The target was NUDIX hydrolase from Bifidobacterium catulorum, and the binder was a 74-residue miniprotein.

Target sequence: MAKKQTQPTKFASLDTRDLPVVREYSAGGLIFDKDGRVAIIARHSRSGHLEWCLPKGHIEKGETPEQTAVREVHEETGILGEVITSIATIDYWFTGTAQRVHKLVHHYALRMIGGELTVEGDPDHEAEDAIWVDFDDLNDVLSYPNERRIAWLYARKHRK

Starting binder sequence: MEEIKFKRILSENLTVTITIIKVSDNEEDEDESEYRLELEANNGISAEMTVTKDEIFDSLESFMDEFEEFIEEQ

The two are predicted to dock like this:
């Protein structure tokens, strides 16, 4: 194996190959009610454990990431929201044997403007439950480190 | 300019080399300095992301989980 490079842009494989790029772009985020609670959804992991996560989904043709966040929040939680601000965009590159995958997840803060909490609107029935959680409890409840990080970033930038 | 590298054995024939390397310095707040997390499996599959210093350990757990899932899908 070639020695690891200290250069920040390349793996040891120096992989800038002409592999096709697949783009997996999603949007979602923190949907706040008037009391500062955030709606989160539950689904079962592959191992069968109940996992709590933020609403998000794939960007459809013709949508902006903000429009996607509003739509996915509504579908998965029943809450109609409007975007307040961008929190962060997570940007992963995966390099497989046949393709490279550029995974972007746009996270927004949204405020509730209507609707009521329900999972009946999820066409895929992936969300099994939805609850309101106080913002300060999100770190204890969210199952995924990436999403706990989104809550932390929001707190750093917007709650002082 | 530090680089930290270690390996995680996922199965008998699958190991992942994890590289954590500083790529941008924030002199006002070291916790905002940027680091690249690089994952390289011995089967040639790889991944990377950039995080801030204080996010490294939280991000690495989730990133490894997503990487393992990506490997399984290949």
């Amino acid at each position: 194996m070639a020695k690891k490079q200290t250069q920040p842009t390349k793996f040891a494989s120096l992989d800038t190959r002409d592999l096709p790029v697949v783009r997996e772009y999603s949007a979602g985020g923190l949907i706040f009610d008037k009391d500062g609670r955030v709606a989160i959804i539950a689904r079962h992991s592959r191992s069968g454990h109940l996992e709590w996560c933020l609403p998000k989904g794939h960007i459809e043709k013709g949508e902006t990431p903000e429009q996607t966040a509003v739509r996915e929040v509504h579908e998965e939680t029943g809450i109609l929201g409007e975007v307040i601000t961008s929190i962060a965009t997570i940007d992963y590159w995966f390099t497989g044997t046949a393709q490279r995958v550029h995974k972007l997840v746009h996270h927004y803060a949204l405020r509730m403007i209507g609707g009521e909490l329900t999972v009946e609107g999820d066409p895929d029935h992936e969300a099994e439950d939805a609850i309101w959680v106080d913002f300060d409890d999100l770190n204890d409840v969210l199952s995924y480190p990436n999403e706990r990080r989104i809550a932390w970033l929001y707190a750093r930038k917007h709650r002082k | 300019m530090e680089e930290i590298k270690f390996k995680r054995i996922l199965s008998e024939n699958l190991t992942v080399t994890i590289t954590i390397i500083k790529v941008s310095d924030n002199e006002e707040d070291e916790d905002e300095s940027e680091y690249r997390l690089e994952l390289e499996a011995n089967n040639g599959i790889s991944a990377e992301m950039t995080v801030t210093k204080d996010e490294i350990f939280d991000s690495l757990e989730s990133f490894m989980d997503e990487f393992e899932e990506f490997i399984e899908e290949q």

Every structure and binding effect described here, however plausible, was computed and not measured.

The first design carried the mutation E32Y, set against the starting binder as its parent. In the parent, E32 sat in a binder loop and made only slight contact with R156 of the target. The mutation was computed to be neutral, and the parent was kept. Y32 lay against target residues W152 and R156 and formed a hydrogen bond to R156, but the binder as a whole shifted, and binder residue S59 lost its hydrogen bond to target R149. The new contacts may simply have been offset by that loss.

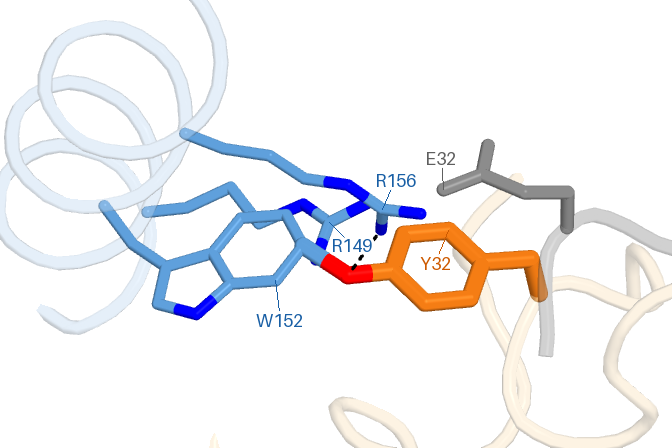
Close-up of E32Y with target residues R149, W152 and R156; the old side chain is gray, the new one orange and the target's residues blue. Here and below, any dashes link polar atoms that lie close in one sampled model; the description keeps to bonds found in a majority of the models.

The next design carried D65M. D65 was on the binder's helix, and its side chain had no lasting contact with the target. This design was predicted to bind more tightly than the parent, so M65 was carried forward. The new methionine rested against P145 of the target. A likely reason is that a greasy side chain suits a proline surface better than a charged aspartate does.

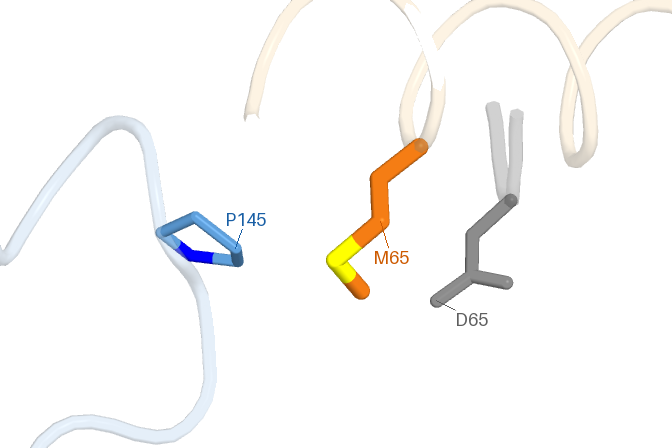
Close-up of D65M with target residue P145.

F63L was then tested alone. F63, also on the helix, packed against the aromatic target residues Y92 and F94. The mutation was computed to make about no difference, and F63 stayed in the parent. L63 touched the same two residues. Nearby, binder E66 gained contact with F94 but lost its hydrogen bond to N146, while binder S62 gained one to the backbone of N146. Leucine, though smaller and not aromatic, is still hydrophobic, which may be why it served equally well.

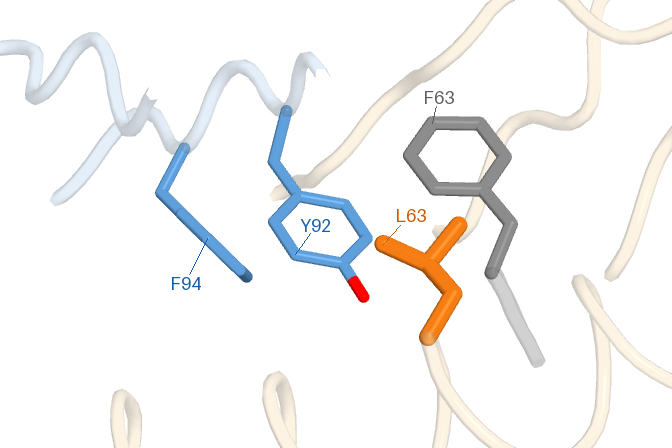
Close-up of F63L with target residues Y92 and F94.

D58N changed a helix residue that lay at the edge of the interface, where D58 only grazed target R149. Predicted binding was essentially unchanged, and the parent was retained. N58 made similarly faint contact with R149 and W152. The aspartate had formed no salt bridge with the arginine, so removing its charge probably gave up little.

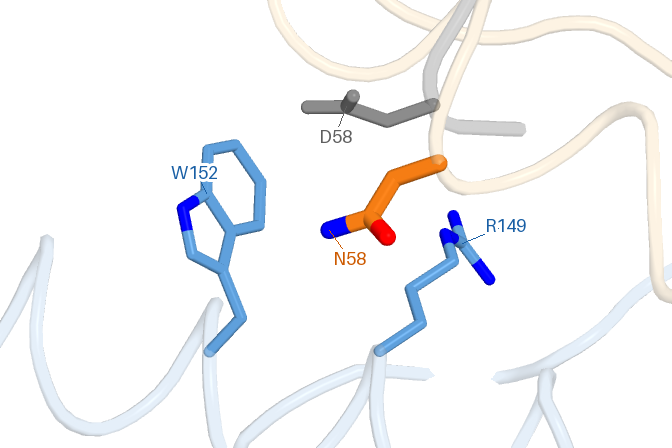
Close-up of D58N with target residues R149 and W152.

Four helix mutations came together in the following design: D54E + D58F + S62G + F63L. In the parent, D54 formed a salt bridge with target R156, D58 only grazed R149, S62 packed against P145 and N146, and F63 packed against Y92 and F94. The combination was predicted to bind more tightly, and all four mutations entered the parent. E54 now paired with both R156 and K157 and also touched W152, F58 packed on R149 and W152, and G62 kept only light contact with its surroundings. L63 held its place on Y92 and F94, and E66 gained contact with F94. F63L had made no difference by itself in this same parent, so the gain probably needed one or more of the other three, which were not separated. The broad aromatic ring at position 58, next to a tryptophan, is one plausible contributor.

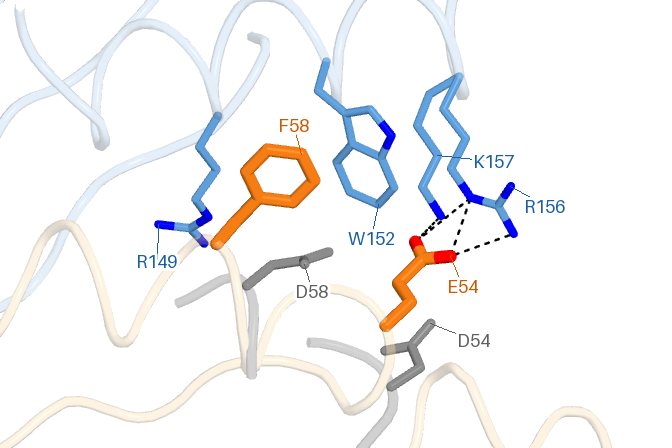
Close-up of D54E and D58F with target residues R149, W152, R156 and K157.

E48H fell on the binder's edge strand, where E48 was joined to target W93 by a hydrogen bond between the two backbones. The mutation was computed to be neutral and was not adopted. H48 kept the backbone bond and laid its ring against W93, while binder I45 lost its contact with G96. The unchanged backbone pairing may have mattered more here than the side chain.

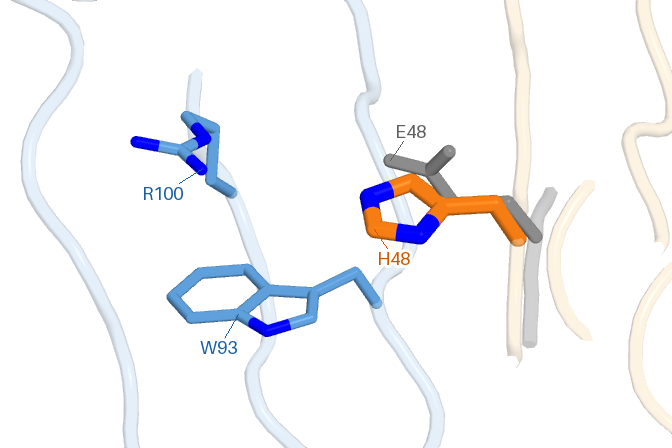
Close-up of E48H with target residues W93 and R100.

F67Y altered a helix residue that packed on target F94. No real change in binding was predicted, and phenylalanine was kept. Y67 still packed on F94, although I45 of the binder lost its contact with G96. Tyrosine is close to phenylalanine in size and is also aromatic, which probably explains the tolerance.

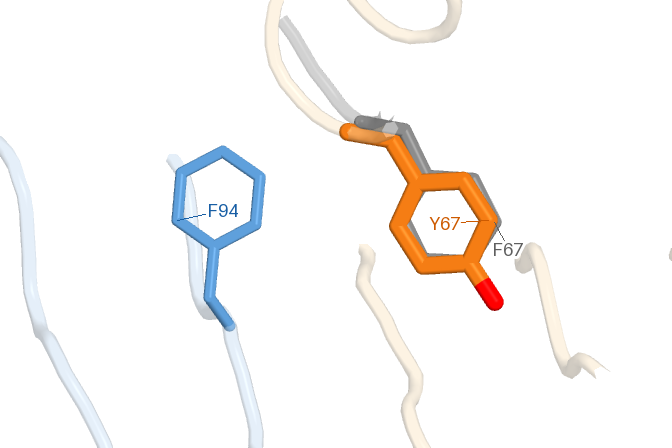
Close-up of F67Y with target residue F94.

A47M + E48S changed two neighbors on the binder's strand. A47 packed on target F94, and E48 held its backbone hydrogen bond with W93. The pair was predicted to bind far more weakly, so the parent was unchanged. M47 reached both Y92 and F94, and S48 kept the backbone bond, but three helix residues of the binder, L63, E66 and F67, all lost contact with F94. The larger side chain at 47 may have crowded the helix away from that phenylalanine, though the part played by E48S could not be told apart.

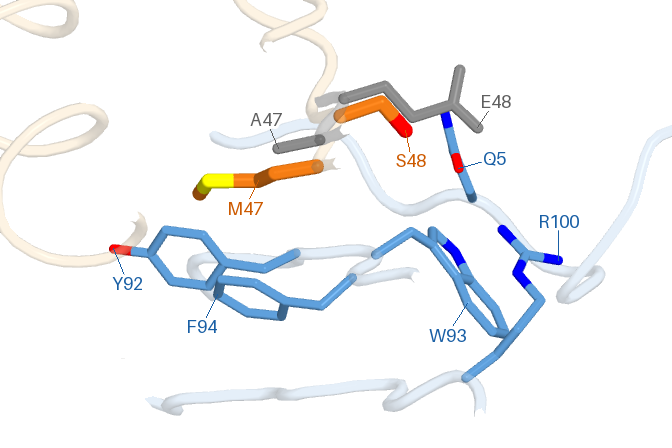
Close-up of E48S and A47M with target residues Q5, Y92, W93, F94 and R100.

The next design combined E32W + E48I + E55D + G62H. In the parent, E32 formed a salt bridge with target K157, E48 made its backbone bond with W93, E55 paired with R149 and packed on L153, and G62 lay lightly near Y92, P145 and N146. Together the mutations were computed to be strongly unfavorable, and none was kept. I48 packed on F11 and W93, and H62 bonded to Y92 and packed on N146. Against this, W32 hardly touched K157, D55 no longer paired with R149, and S59 lost its hydrogen bond to the same arginine. The lost charge pairs are a reasonable suspect, but no single mutation could be blamed.

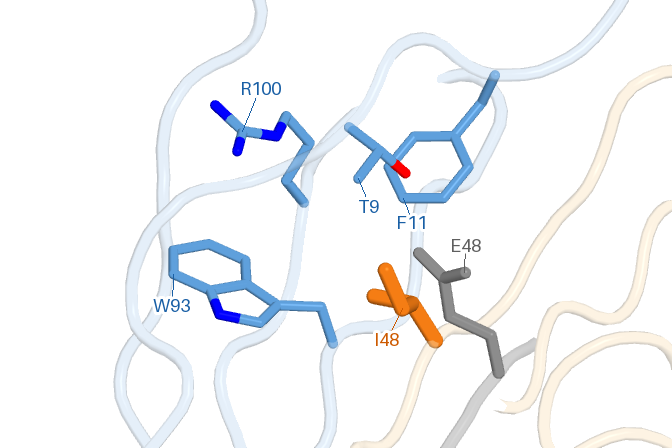
Close-up of E48I with target residues T9, F11, W93 and R100.

E54D shortened the helix side chain that packed on target W152 and R156 and formed salt bridges with R156 and K157. The design was predicted to bind about as well as the parent, which stayed in place. D54 kept its contact with W152 and its salt bridge with R156 but gave up K157. One retained charge pair was apparently enough, so the longer glutamate was not essential in this parent.

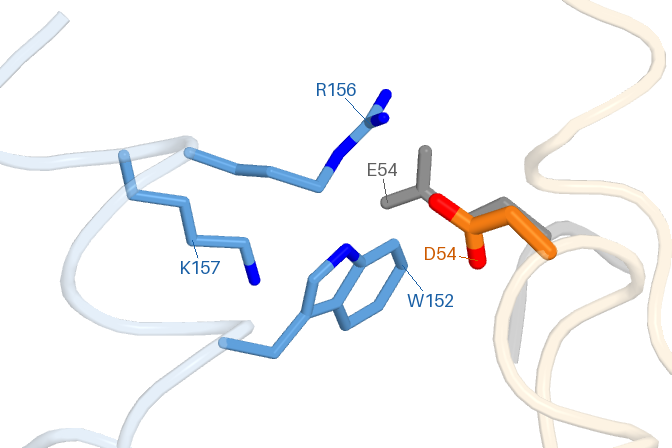
Close-up of E54D with target residues W152, R156 and K157.

E48F + G62L put two larger hydrophobic residues into the binder, one on the strand and one on the helix. E48 had its backbone bond with target W93, and G62 only brushed Y92, P145 and N146. The design was predicted to bind more weakly and was set aside. F48 kept the backbone bond and packed on W93, and L62 packed on I90, Y92 and N146, so contact had in fact increased at both sites. Elsewhere, binder E72 lost its salt bridge with target R46. That loss may have contributed, but the contacts do not fully explain the result.

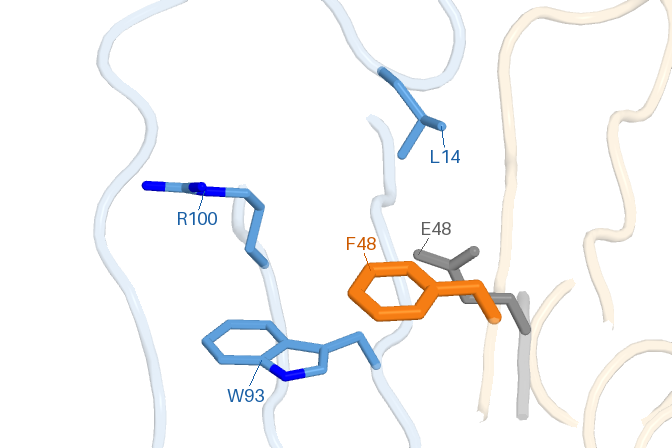
Close-up of E48F with target residues L14, W93 and R100.

L63M + E66H changed two helix residues facing the target's aromatic patch. L63 packed on Y92 and F94, while E66 packed on the same pair and formed a salt bridge with K103. The combination was computed to be unfavorable, and the parent was kept. M63 touched Y92 but no longer F94. H66 packed on Y92 and bonded to N146 but lost the pairing with K103, and E72 of the binder again lost its salt bridge with R46. Histidine lacks glutamate's negative charge, a likely handicap beside a lysine, although L63M may have contributed too.

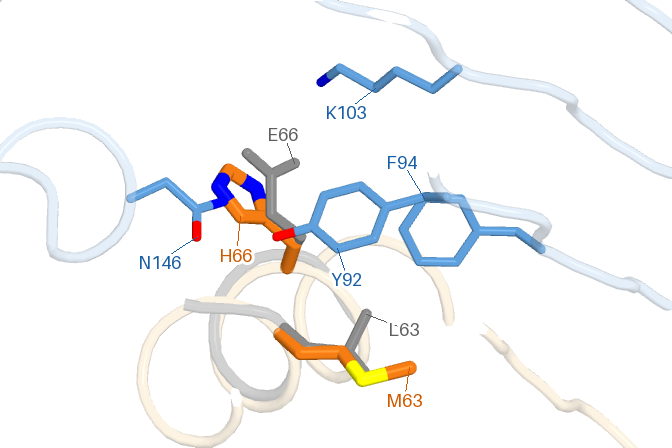
Close-up of E66H and L63M with target residues Y92, F94, K103 and N146.

E30D + E48Y + E54D + F58Y spread four mutations over a loop, the strand and the helix. E30 had no lasting contact with the target, E48 made its backbone bond with W93, E54 packed on W152 and R156 and paired with R156 and K157, and F58 packed on R149 and W152. Predicted binding was level with the parent, and no mutation was adopted. Y48 kept the backbone bond and packed on W93, Y58 reached R148 as well as R149 and W152, and D54 paired with R156 alone. Binder E32 gained a salt bridge with R156 and E55 gained contact with W152, but L63 lost F94. These gains and losses may have balanced, and tyrosine's aromatic ring seemed an acceptable stand-in at 58.

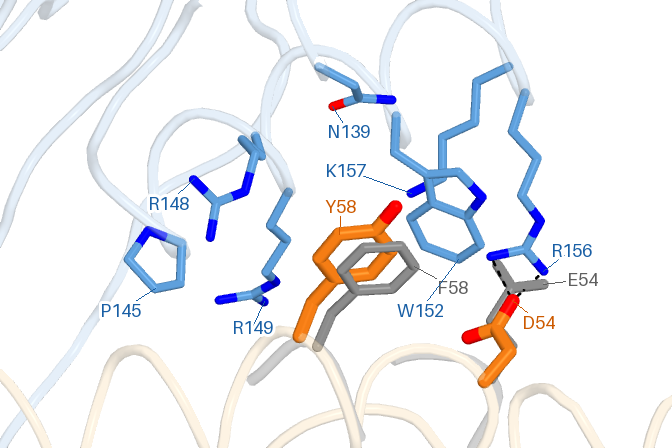
Close-up of F58Y and E54D with target residues N139, P145, R148, R149, W152, R156 and K157.

M49S + E73K paired a strand mutation with one near the end of the helix. M49 packed on target Y92, and E73 had no lasting contact. The design was predicted to bind more tightly, and both mutations joined the parent. The side chain of S49 formed a hydrogen bond to the backbone of D91 while still touching Y92. Binder L63 gained a hydrogen bond from its own backbone to Y92, and E66 gained contact with K103. K73 remained clear of the target, so M49S is the likelier source of the gain, its polar side chain offering a hydrogen bond that methionine could not. The two were not tested apart.

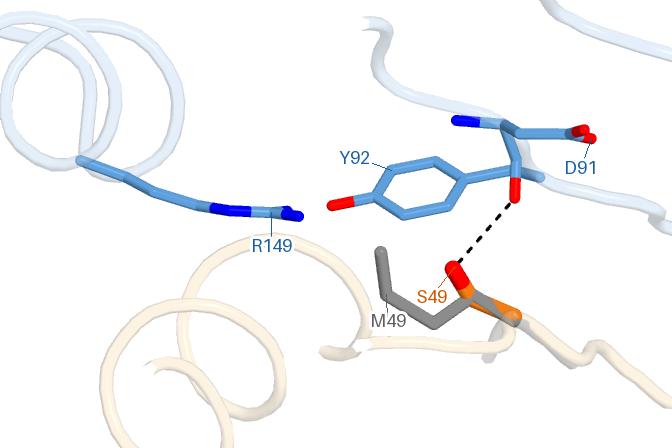
Close-up of M49S with target residues D91, Y92 and R149.

F67W revisited the helix residue packed on target F94. It was predicted to bind more weakly than the parent, and phenylalanine stayed. W67 still packed on F94, and I45 lost its contact with G96, just as it had with the neutral F67Y, so that loss alone does not account for the result. The greater bulk of tryptophan may have fitted less well.

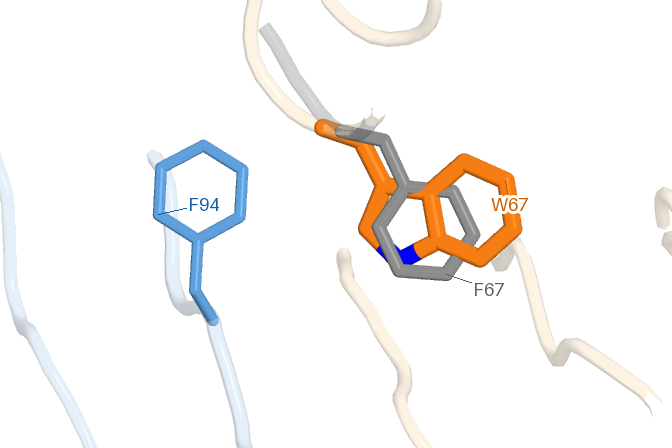
Close-up of F67W with target residue F94.

S46G changed a strand residue that packed on target F11 and held a backbone hydrogen bond with T95. The mutation was computed to be severely unfavorable, and S46 was kept. The model gave no reliable placement for the complex, so its new contacts could not be read. Glycine has no side chain to set against F11 and makes a strand more flexible, either of which might have contributed.

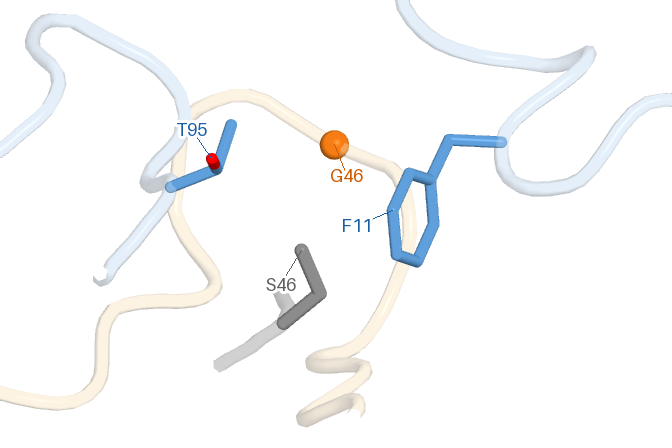
Close-up of S46G, laid onto the earlier design's pose, with target residues F11 and T95.

E48H was tried again, now in the parent carrying S49 and K73. E48 still relied on its backbone bond with target W93. Once more the mutation was predicted to leave binding about the same, and glutamate remained. H48 preserved the backbone bond and packed on W93. As before, the added ring contact seemed to bring little beyond what the backbone already supplied.

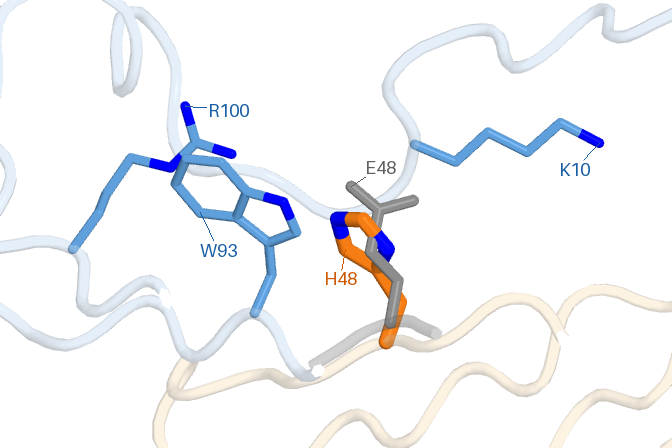
Close-up of E48H with target residues K10, W93 and R100.

D31E + A47L + E48I + E55F altered a loop, two strand positions and the helix. D31 formed a salt bridge with target R156, A47 packed on F94, E48 made its backbone bond with W93, and E55 paired with R149 and packed on L153. The design was predicted to bind far more weakly, and the parent stood. No trustworthy arrangement of the complex emerged, leaving the new contacts unknown. Phenylalanine at 55 cannot form a salt bridge with R149, which may have hurt, but the four mutations could not be separated.

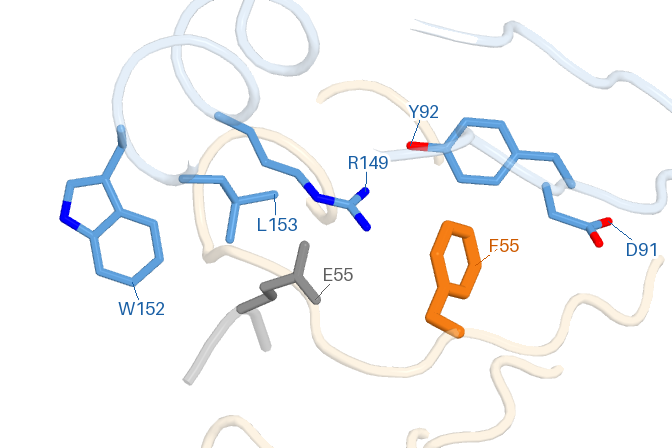
Close-up of E55F, laid onto the earlier design's pose, with target residues D91, Y92, R149, W152 and L153.

E32M + E40L + A47I + E48Q changed a loop residue and three strand positions. E32 formed a salt bridge with target K157, E40 had no lasting contact, A47 packed on F94, and E48 made its backbone bond with W93. The combination was computed to be neutral and was not carried forward. I47 packed on Y92 and F94, Q48 kept the backbone bond, L40 only skimmed A12, and binder I45 gained contact with T97. M32 lost the pairing with K157, L63 lost both its backbone bond to Y92 and its contact with F94, and E66 lost K103. The added hydrophobic contact may have offset these losses.

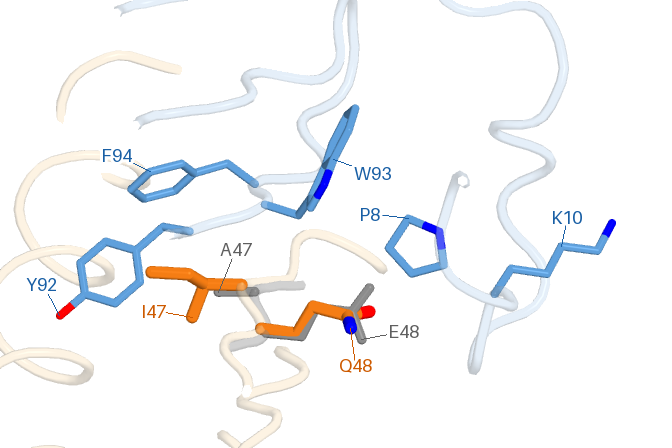
Close-up of E48Q and A47I with target residues P8, K10, Y92, W93 and F94.

The best design overall was therefore the parent that carried M49S, D54E, D58F, S62G, F63L, D65M and E73K, and it was predicted to bind far more tightly than the starting binder.

Best binder sequence: MEEIKFKRILSENLTVTITIIKVSDNEEDEDESEYRLELEANNGISAESTVTKEEIFFSLEGLMMEFEEFIEKQ

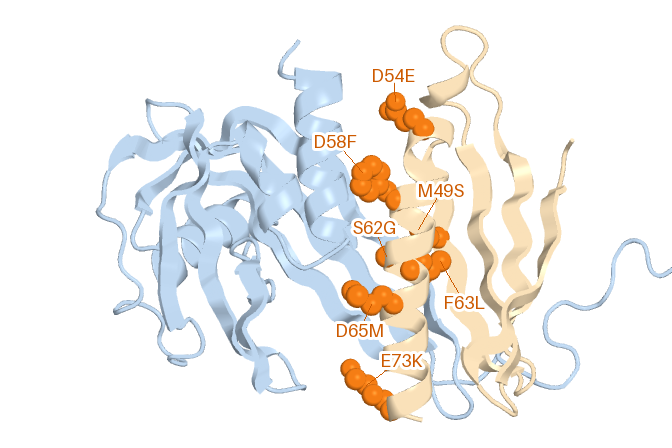
The whole final complex, with the target pale blue, the binder pale orange and the side chains that differ from the start shown as orange spheres.

The predictions favored a binder that lays one edge strand and one helix against this target. On the strand, residues 46 and 48 pair through their backbones with T95 and W93. Serine is the choice at 46, since glycine alone was predicted to be very costly. Position 48 accepted histidine, and tyrosine or glutamine within neutral combinations; isoleucine, phenylalanine and serine appeared only in weaker ones, never alone. Alanine is the safe choice at 47: methionine and leucine occurred in much weaker combinations, isoleucine in a neutral one. At 49, a small polar serine that can bond to the backbone of D91 looks preferable to methionine, with the slight doubt that E73K came with it.

On the helix, the aromatic patch of Y92 and F94 calls for hydrophobic residues: leucine or phenylalanine at 63, and phenylalanine or tyrosine, but not tryptophan, at 67. Methionine at 65 suits P145, the clearest single gain. An aromatic residue at 58 appears to suit R149 and W152, though its benefit was never isolated. Glycine at 62 belonged to a favorable set, while histidine and leucine there came only in unfavorable ones.

The target's basic residues call for acidic partners: glutamate at 55 for R149, glutamate at 66 for K103, and either acid at 54 for R156. Replacements at 55 and 66 came only in weaker combinations, so their individual costs remain uncertain. Position 32 is more forgiving, as tyrosine alone was neutral there. What the predictions advise against is loosening the strand at 46, overfilling position 67 and, more tentatively, adding bulk at 47 or giving up the acids at 55 and 66. Extra contact by itself was no guarantee of tighter predicted binding.